Designing a minibinder for a LysR-type helix-turn-helix protein

The target is an HTH LysR-type domain-containing protein from Saccharospirillaceae, and the sequence used here may be a single domain of it.

Target sequence: MIDLNLYRVFDAVYRERNLTLAGRRLGVSQPAVSNALGRLRSHYNDPLFIRRGREMRPTALAERIVPTVQQALMMLGETLEPGR

Starting binder, 69 residues: SEAERQALLKKLAEKLFKRLEKKHKETKDKDDKSEIKTYIEFAKEQLKEKNYEIAHKFAAKAAKKFGVM

Backbone model:
């Protein structure tokens, strides 16, 4: 069973390039972000993000899946748009 | 037979982990060094949690990428 919250974390890390800031965006702790990233790494057999100084730089695989992940999150958000 | 498979995966992951640590110490390029370290830390976490197949797969991917087979 895939946990869609993992992909919310993936998107937040991609946008913020920083695990702490990603947690603040989502309203969860940095350890929770780190745990979700670890589960994604196991699934993809890829680091997805590599720490370079204070920044988390996406891998080639992370860059490749970003458009699909973001589209899926947007489509699910469209099903939950009560203000539209 | 599953226990024997897990024991083998553990041994392979630990062997690759040692080679990757050596490669990390020898590597001067900051991007490569950071990438190797990311693989090492994740594989180490998986070994501690007894996830030997994941640890081995991750270490093997890094070993192939950085030429430490």
């Amino acid at each position: 069973m895939i946990d869609l919250n993992l992909y919310r974390v993936f998107d937040a890390v991609y946008r913020e390039r920083n695990l702490t800031l990603a947690g603040r965006r989502l309203g969860v702790s940095q350890p929770a972000v780190s745990n979700a990233l670890g589960r994604l790494r196991s699934h993809y057999n890829d680091p997805l993000f590599i720490r370079r100084g204070r920044e988390m730089r996406p891998t080639a695989l992370a860059e490749r899946i970003v458009p699909t992940v973001q589209q899926a999150l947007m489509m699910l958000g469209e099903t939950l748009e009560p203000g539209r | 037979s599953e226990a024997e498979r897990q024991a083998l995966l553990k041994k392979l992951a630990e062997k690759l982990f040692k080679r990757l640590e050596k490669k990390h110490k020898e590597t001067k390029d900051k991007d490569d060094k950071s990438e190797i370290k990311t693989y090492i830390e994740f594989a180490k976490e998986q070994l501690k949690e007894k996830n030997y197949e994941i640890a081995h797969k991750f270490a093997a991917k890094a070993a192939k990428k950085f030429g430490v087979m």

The site on the target runs from a helix (Gly38, Arg41, Ser42) through a loop (Asn45, Asp46, Pro47) into a strand (Ile50, Arg52). The starting binder meets it with its second and third helices. All structures and binding outcomes here are computed, not measured. Each trial makes substitutions in the current lead, the best binder so far, and is compared with it.

1. What is the effect of changing aspartate 31 to phenylalanine and phenylalanine 58 to asparagine? In the starting binder, Asp31 forms a salt bridge with target Arg52, and Phe58 rests on target Asn45, Asp46 and Pro47. Prediction: Unfavourable; modelled binding suffers. The variant cannot be placed reliably on the target. Losing either the charge pair or the aromatic packing could be responsible.

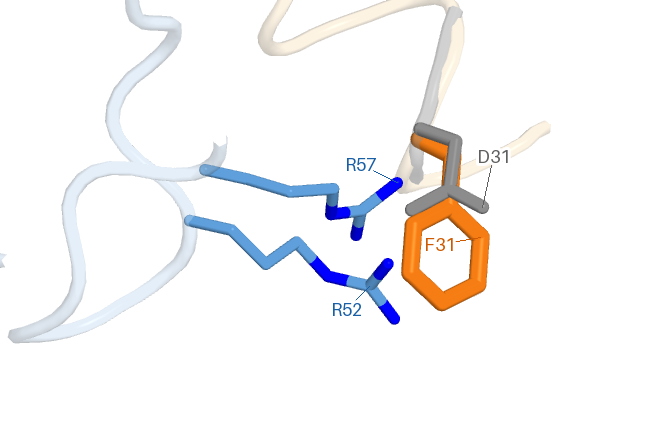
Aspartate 31 to phenylalanine, overlaid on the earlier pose, with the old side chain gray, the new one orange and target Arg52 and Arg57 blue. Each close-up shows one of several predicted models, with close polar atoms joined by dashes; the description keeps to bonds found in a majority of the models.

2. Is binding worse with phenylalanine 58 to glutamine alone? This replaces the ring lying on the target loop with a flexible amide. Prediction: Yes, it is expected to be worse. No dependable docking emerges, but the loop, particularly target Pro47, probably prefers a broad nonpolar partner.

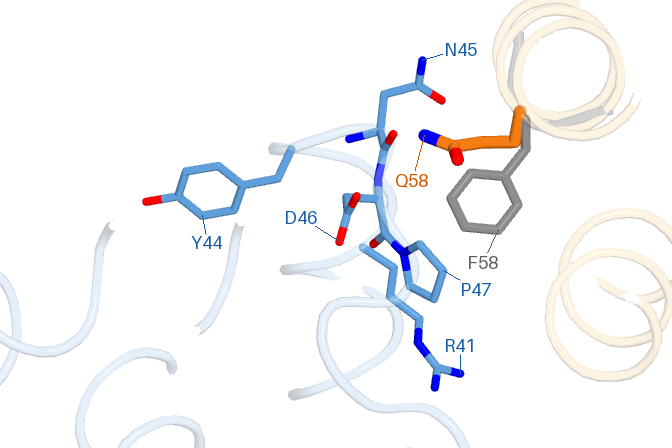
Phenylalanine 58 to glutamine, overlaid on the earlier pose near target Asn45, Asp46 and Pro47.

3. Can glutamine 46 to asparagine, with lysine 61 to methionine, be regarded as beneficial? Gln46 grazes target Ser42. Lys61 lies against target Asn45, hydrogen-bonds to its backbone and pairs with target Asp46. Prediction: No, the pair is highly detrimental to computed binding. The variant's position is uncertain. Methionine cannot supply lysine's polar bonds, although the shorter residue at 46 may also matter.

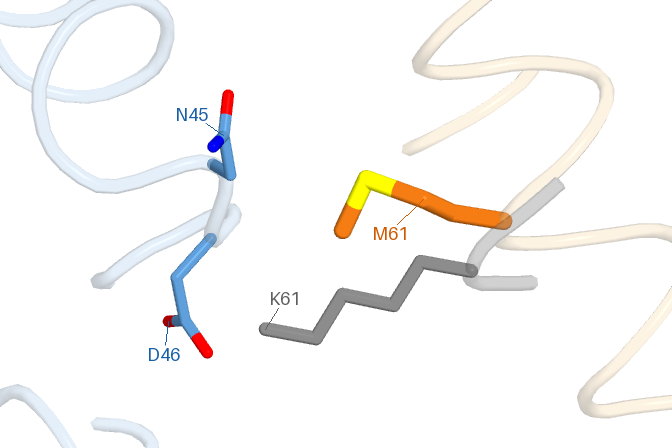
Lysine 61 to methionine, beside target Asn45 and Asp46.

4. Is changing glutamate 35 to tryptophan going to weaken binding? Glu35, on the second helix, sits against target Ile50. Prediction: Yes, modelled binding is far worse. No convincing complex forms, perhaps because the bulky ring is hard to fit beside the target strand.

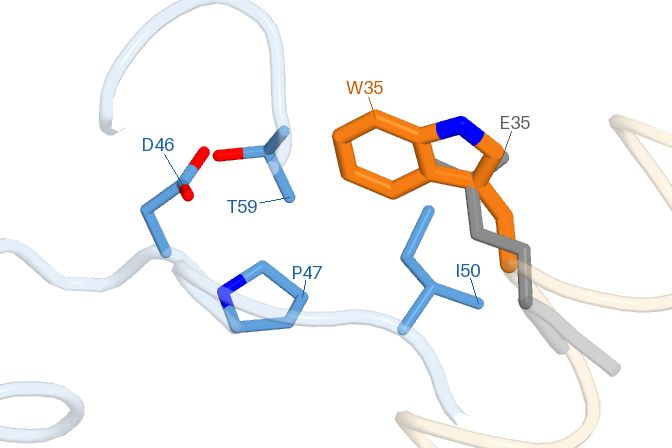
Glutamate 35 to tryptophan, with target Asp46, Pro47, Ile50 and Thr59.

5. How do serine 34 to tryptophan and lysine 61 to serine affect binding? Ser34 lightly brushes target Ile50, Arg51 and Arg52, while Lys61 bonds to target Asn45 and Asp46. Prediction: Very unfavourably; computed binding suffers greatly. The new contacts cannot be assigned with confidence. Crowding at the strand and lost bonds to the loop are both plausible causes.

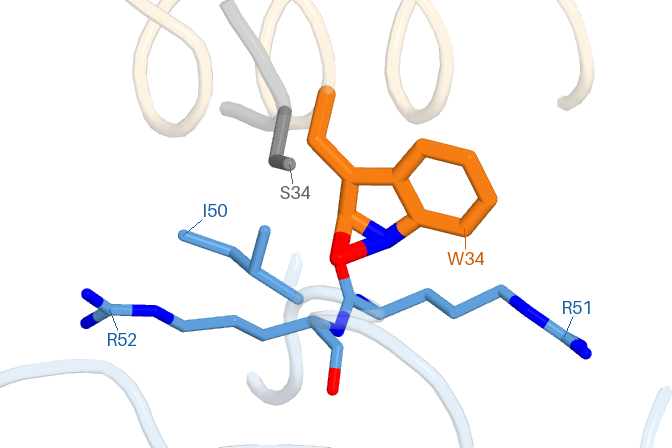
Serine 34 to tryptophan, next to target Ile50, Arg51 and Arg52.

6. Is a variant with glutamate 45 to glutamine and isoleucine 54 to threonine worse than the current lead? Glu45 has no lasting contact with the target, and Ile54 leans on target Ser42. Prediction: No, it is expected to bind far better, and it becomes the current lead. Gln45 hydrogen-bonds to target Ser42 and the backbone of target Gly38. Binder Thr54 and Gln46 settle against target Asn45, and binder Asn51 hydrogen-bonds to it. The gain comes even though binder Phe58 leaves target Asp46 and binder Lys65 nears the like charge of target Arg52. Neutral polar groups seem to suit this patch, but neither substitution can be credited alone.

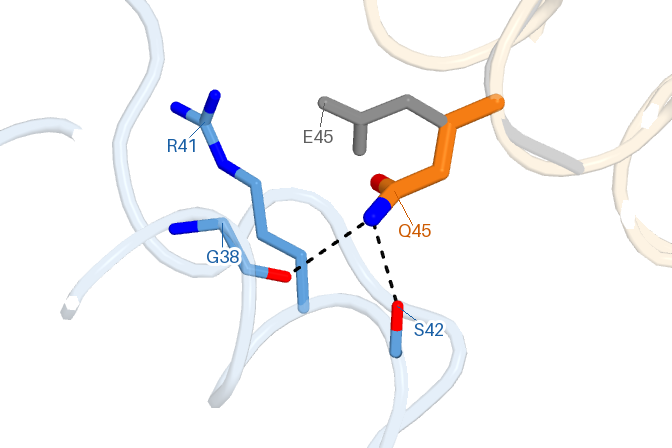
Glutamate 45 to glutamine, with the old binder overlaid on the new pose near target Gly38, Arg41 and Ser42.

7. Can glutamine 46 to serine be considered helpful? In the current lead, Gln46 rests against target Asn45. Prediction: No, it is very harmful to modelled binding. Ser46 makes no consistent contact, probably because it is too short. Binder Lys61 gains a salt bridge to target Asp46, but binder Asp32, Ser34 and Glu35 lose their respective bonds to target Arg52, Gly53 and Arg51, so the effect appears to spread along the helix.

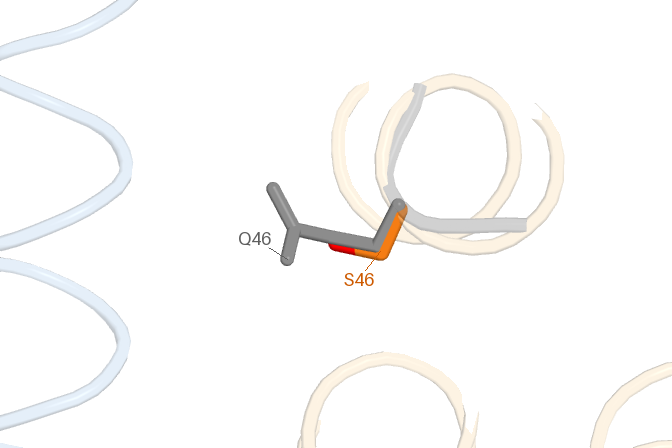
Glutamine 46 to serine, with the old binder overlaid on the new pose.

8. Will phenylalanine 58 to tryptophan make binding worse? Phe58 now contacts only Pro47 on the target. Prediction: No, computed binding is better, and Trp58 joins the current lead. It keeps target Pro47 and also reaches target Thr59. The larger ring likely covers more surface, which fits the poorer showing of polar amides here.

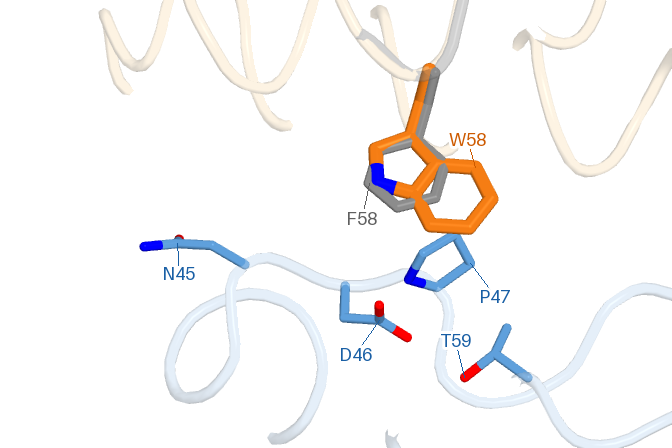
Phenylalanine 58 to tryptophan, with target Asn45, Asp46, Pro47 and Thr59.

9. What does phenylalanine 42 to tyrosine do to binding? Binder Phe42 nestles among target Arg41, Asn45, Asp46 and Pro47. Prediction: It is strongly unfavourable; expected binding falls sharply. Tyr42 retains most of that packing and hydrogen-bonds to the backbone of target Asn45 and Asp46, so the contacts do not explain the loss. Burying the hydroxyl may cost more than its bonds return.

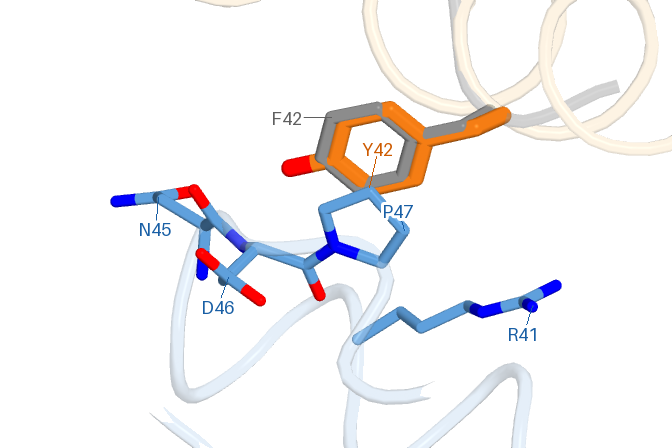
Phenylalanine 42 to tyrosine, among target Arg41, Asn45, Asp46 and Pro47.

10. Is binding poorer with threonine 38 to isoleucine and threonine 54 to isoleucine? Thr38 touches target Ile50 and hydrogen-bonds to the backbone of target Arg51, while Thr54 meets target Asn45. Prediction: Yes, modelled binding is far poorer, with no trustworthy placement. Isoleucine lacks the hydroxyl that probably ties Thr38 to the strand, and the other substitution undoes part of trial 6. Either could contribute.

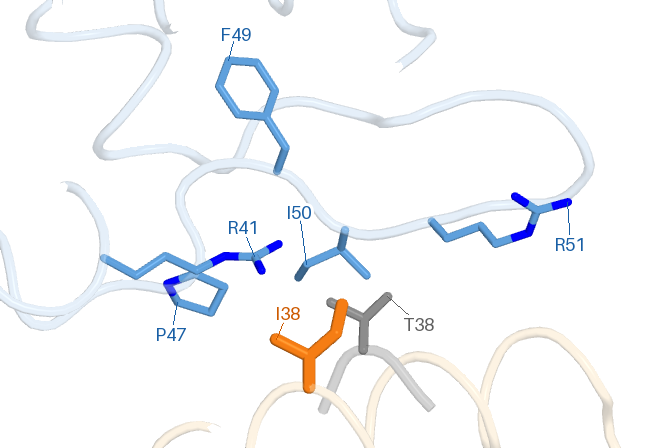
Threonine 38 to isoleucine, near target Phe49, Ile50 and Arg51.

11. Are aspartate 32 to tryptophan and phenylalanine 42 to histidine beneficial together? Asp32 pairs with target Arg52, and Phe42 lies against target Arg41 and the loop. Prediction: No, they are severely detrimental to computed binding. The complex is poorly defined. The missing negative charge, the smaller and more polar ring at 42, or both may be responsible.

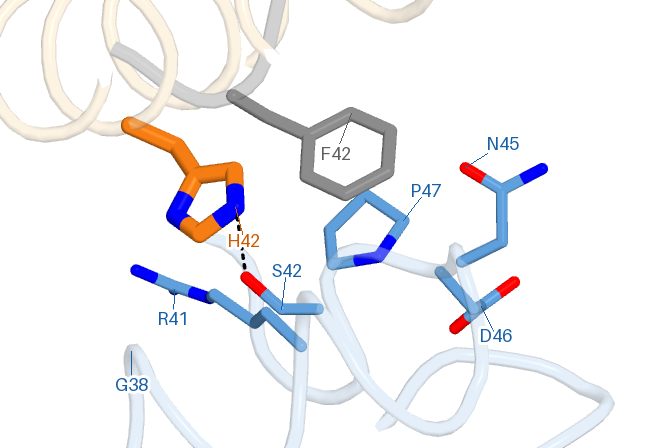
Phenylalanine 42 to histidine, with target Arg41, Asn45, Asp46 and Pro47.

12. Is the aspartate 31 to histidine variant going to bind worse? In the current lead, Asp31 touches target Arg52 without forming a salt bridge. Prediction: No, it is expected to bind about equally, and the lead keeps Asp31. His31 contacts target Arg52 and Gly53. The charge at 31 may be dispensable because binder Asp32 and Glu35 already pair with that arginine.

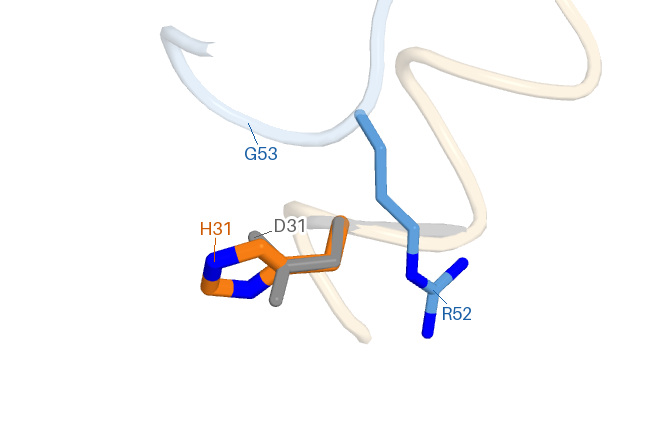
Aspartate 31 to histidine, beside target Arg52 and Gly53.

13. What is the effect of combining aspartate 31 to histidine with serine 34 to aspartate? Asp31 touches target Arg52, while Ser34 rests on target Arg51 and hydrogen-bonds to the backbone of target Gly53. Prediction: Unfavourable; modelled binding suffers badly. Asp34 preserves serine's contacts, and both new residues touch target Arg52 and Gly53. Target Arg57 gains a salt bridge with binder Glu35 but also lies near the positive binder Lys65. Since His31 alone is neutral, Asp34 is the likely cause. The contacts give no clear reason, though a charge may be costly to bury here.

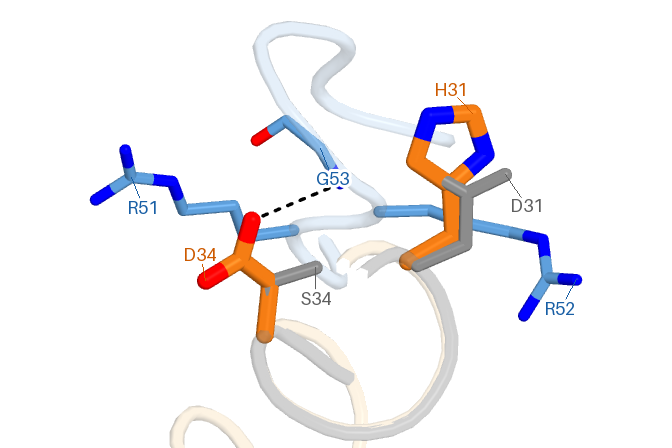
Serine 34 to aspartate and aspartate 31 to histidine, with target Arg51, Arg52 and Gly53.

14. Is a variant with threonine 38 to isoleucine and phenylalanine 42 to tyrosine worse than the current lead? Thr38 holds the target strand at Ile50 and Arg51, and Phe42 sits against target Arg41 and the loop. Prediction: Yes, its computed binding is much worse, and its placement is unresolved. Tyr42 is damaging enough alone, so this says little about Ile38.

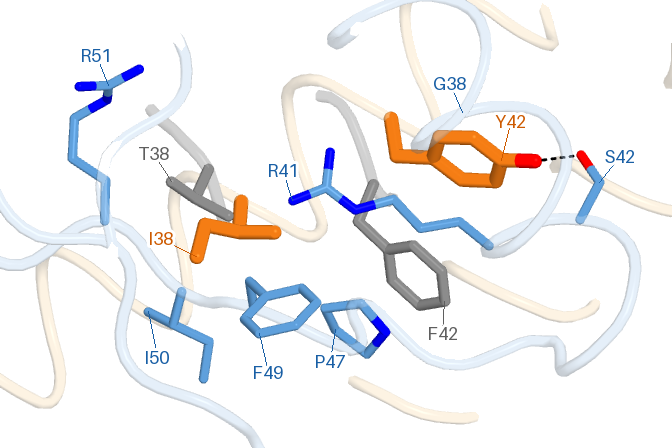
Phenylalanine 42 to tyrosine and threonine 38 to isoleucine, near target Arg41, Pro47, Ile50 and Arg51.

15. Can threonine 38 to alanine be regarded as beneficial? It trims the side chain that meets target Ile50 and bonds to the backbone of target Arg51. Prediction: No, it is highly detrimental to expected binding. Ala38 only skims those residues. Binder Ser34 loses its packing against target Arg51, and binder Glu35 loses both target Ile50 and its backbone bond to Arg51. Threonine therefore seems to anchor this stretch of helix to the strand.

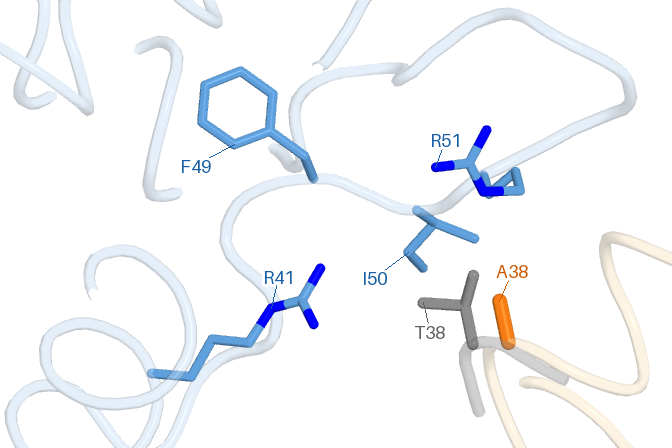
Threonine 38 to alanine, with target Arg41, Phe49, Ile50 and Arg51.

16. Will the phenylalanine 42 to methionine variant bind less well? A flexible nonpolar chain replaces the ring among target Arg41, Asn45, Asp46 and Pro47. Prediction: Yes, modelled binding is far weaker. Met42 keeps only target Arg41 and Pro47, and the binder shifts. Its Asp31, Tyr39 and Trp58 gain interactions with target Arg52, Pro47 and Arg41 respectively, while its Asp32 and Ser34 lose their bonds to target Arg52 and Gly53. Together with the tyrosine result, this suggests a need for a rigid, wholly nonpolar ring.

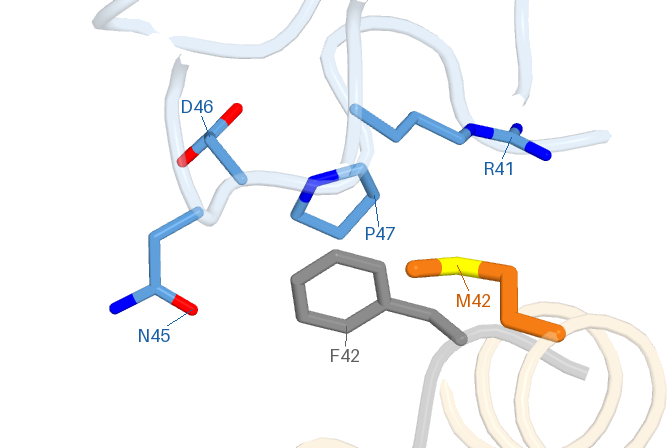
Phenylalanine 42 to methionine, among target Arg41, Asn45, Asp46 and Pro47.

17. How does binding respond to glutamate 35 to glutamine with phenylalanine 42 to tyrosine? Glu35 touches target Ile50, shares a backbone hydrogen bond with target Arg51 and pairs with target Arg52. Phe42 contacts target Arg41 and the loop. Prediction: Unfavourably; computed binding drops steeply, with no reliable arrangement of the two proteins. Glutamine cannot keep the salt bridge, but Tyr42 alone could account for the result.

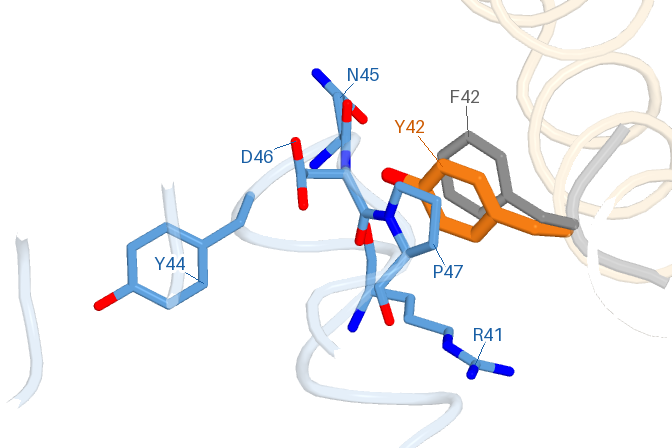
Phenylalanine 42 to tyrosine, overlaid on the earlier pose near target Arg41, Asn45, Asp46 and Pro47.

18. Is binding worse with leucine 16 to tyrosine and glutamine 46 to methionine? Leu16, on the first helix, has no regular contact with the target, and Gln46 lies against target Asn45. Prediction: No, it is expected to be better, and both substitutions enter the current lead. Tyr16 also stays off the interface, while Met46 just brushes target Arg41, Ser42 and Asn45. Unlike serine, methionine preserves a long side chain, but the contacts do not explain the gain, and either substitution could be responsible.

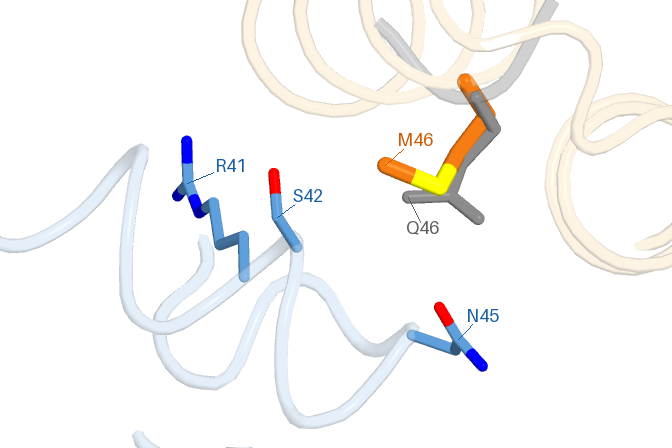
Glutamine 46 to methionine, beside target Arg41, Ser42 and Asn45.

The best design overall is that of trial 18, which is predicted to bind far better than the start. It carries Gln45 and Thr54 from trial 6, Trp58 from trial 8, and Tyr16 and Met46 from trial 18.

Final binder: SEAERQALLKKLAEKYFKRLEKKHKETKDKDDKSEIKTYIEFAKQMLKEKNYETAHKWAAKAAKKFGVM

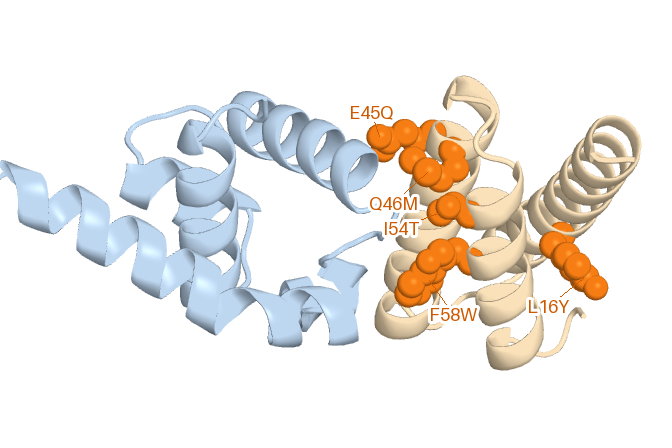
The final complex, with the target pale blue, the binder pale orange and the side chains that differ from the start as orange spheres.

On this target, the predictions favour an aromatic centre flanked by polar contacts. In the centre, binder Phe42 lies against target Arg41 and the loop, and a large ring at binder position 58, preferably tryptophan, covers target Pro47.

Along the target strand, they favour hydroxyl-bearing Ser34 and Thr38 on the binder for bonds to the target backbone, with acidic Asp32 and Glu35 facing target Arg52. Binder Tyr39, which is never varied, adds packing against target Ile50. Around target Ser42 and Asn45, they favour the neutral polar binder pair Gln45 and Thr54, supported by hydrogen bonds from binder Glu49 and Asn51, and a long side chain at binder position 46.

The predictions argue against tyrosine or methionine at binder position 42, alanine at 38, serine at 46, tryptophan at 35, a polar amide at 58 and probably aspartate at 34. Position 31 is more forgiving and accepts histidine with little change in predicted binding.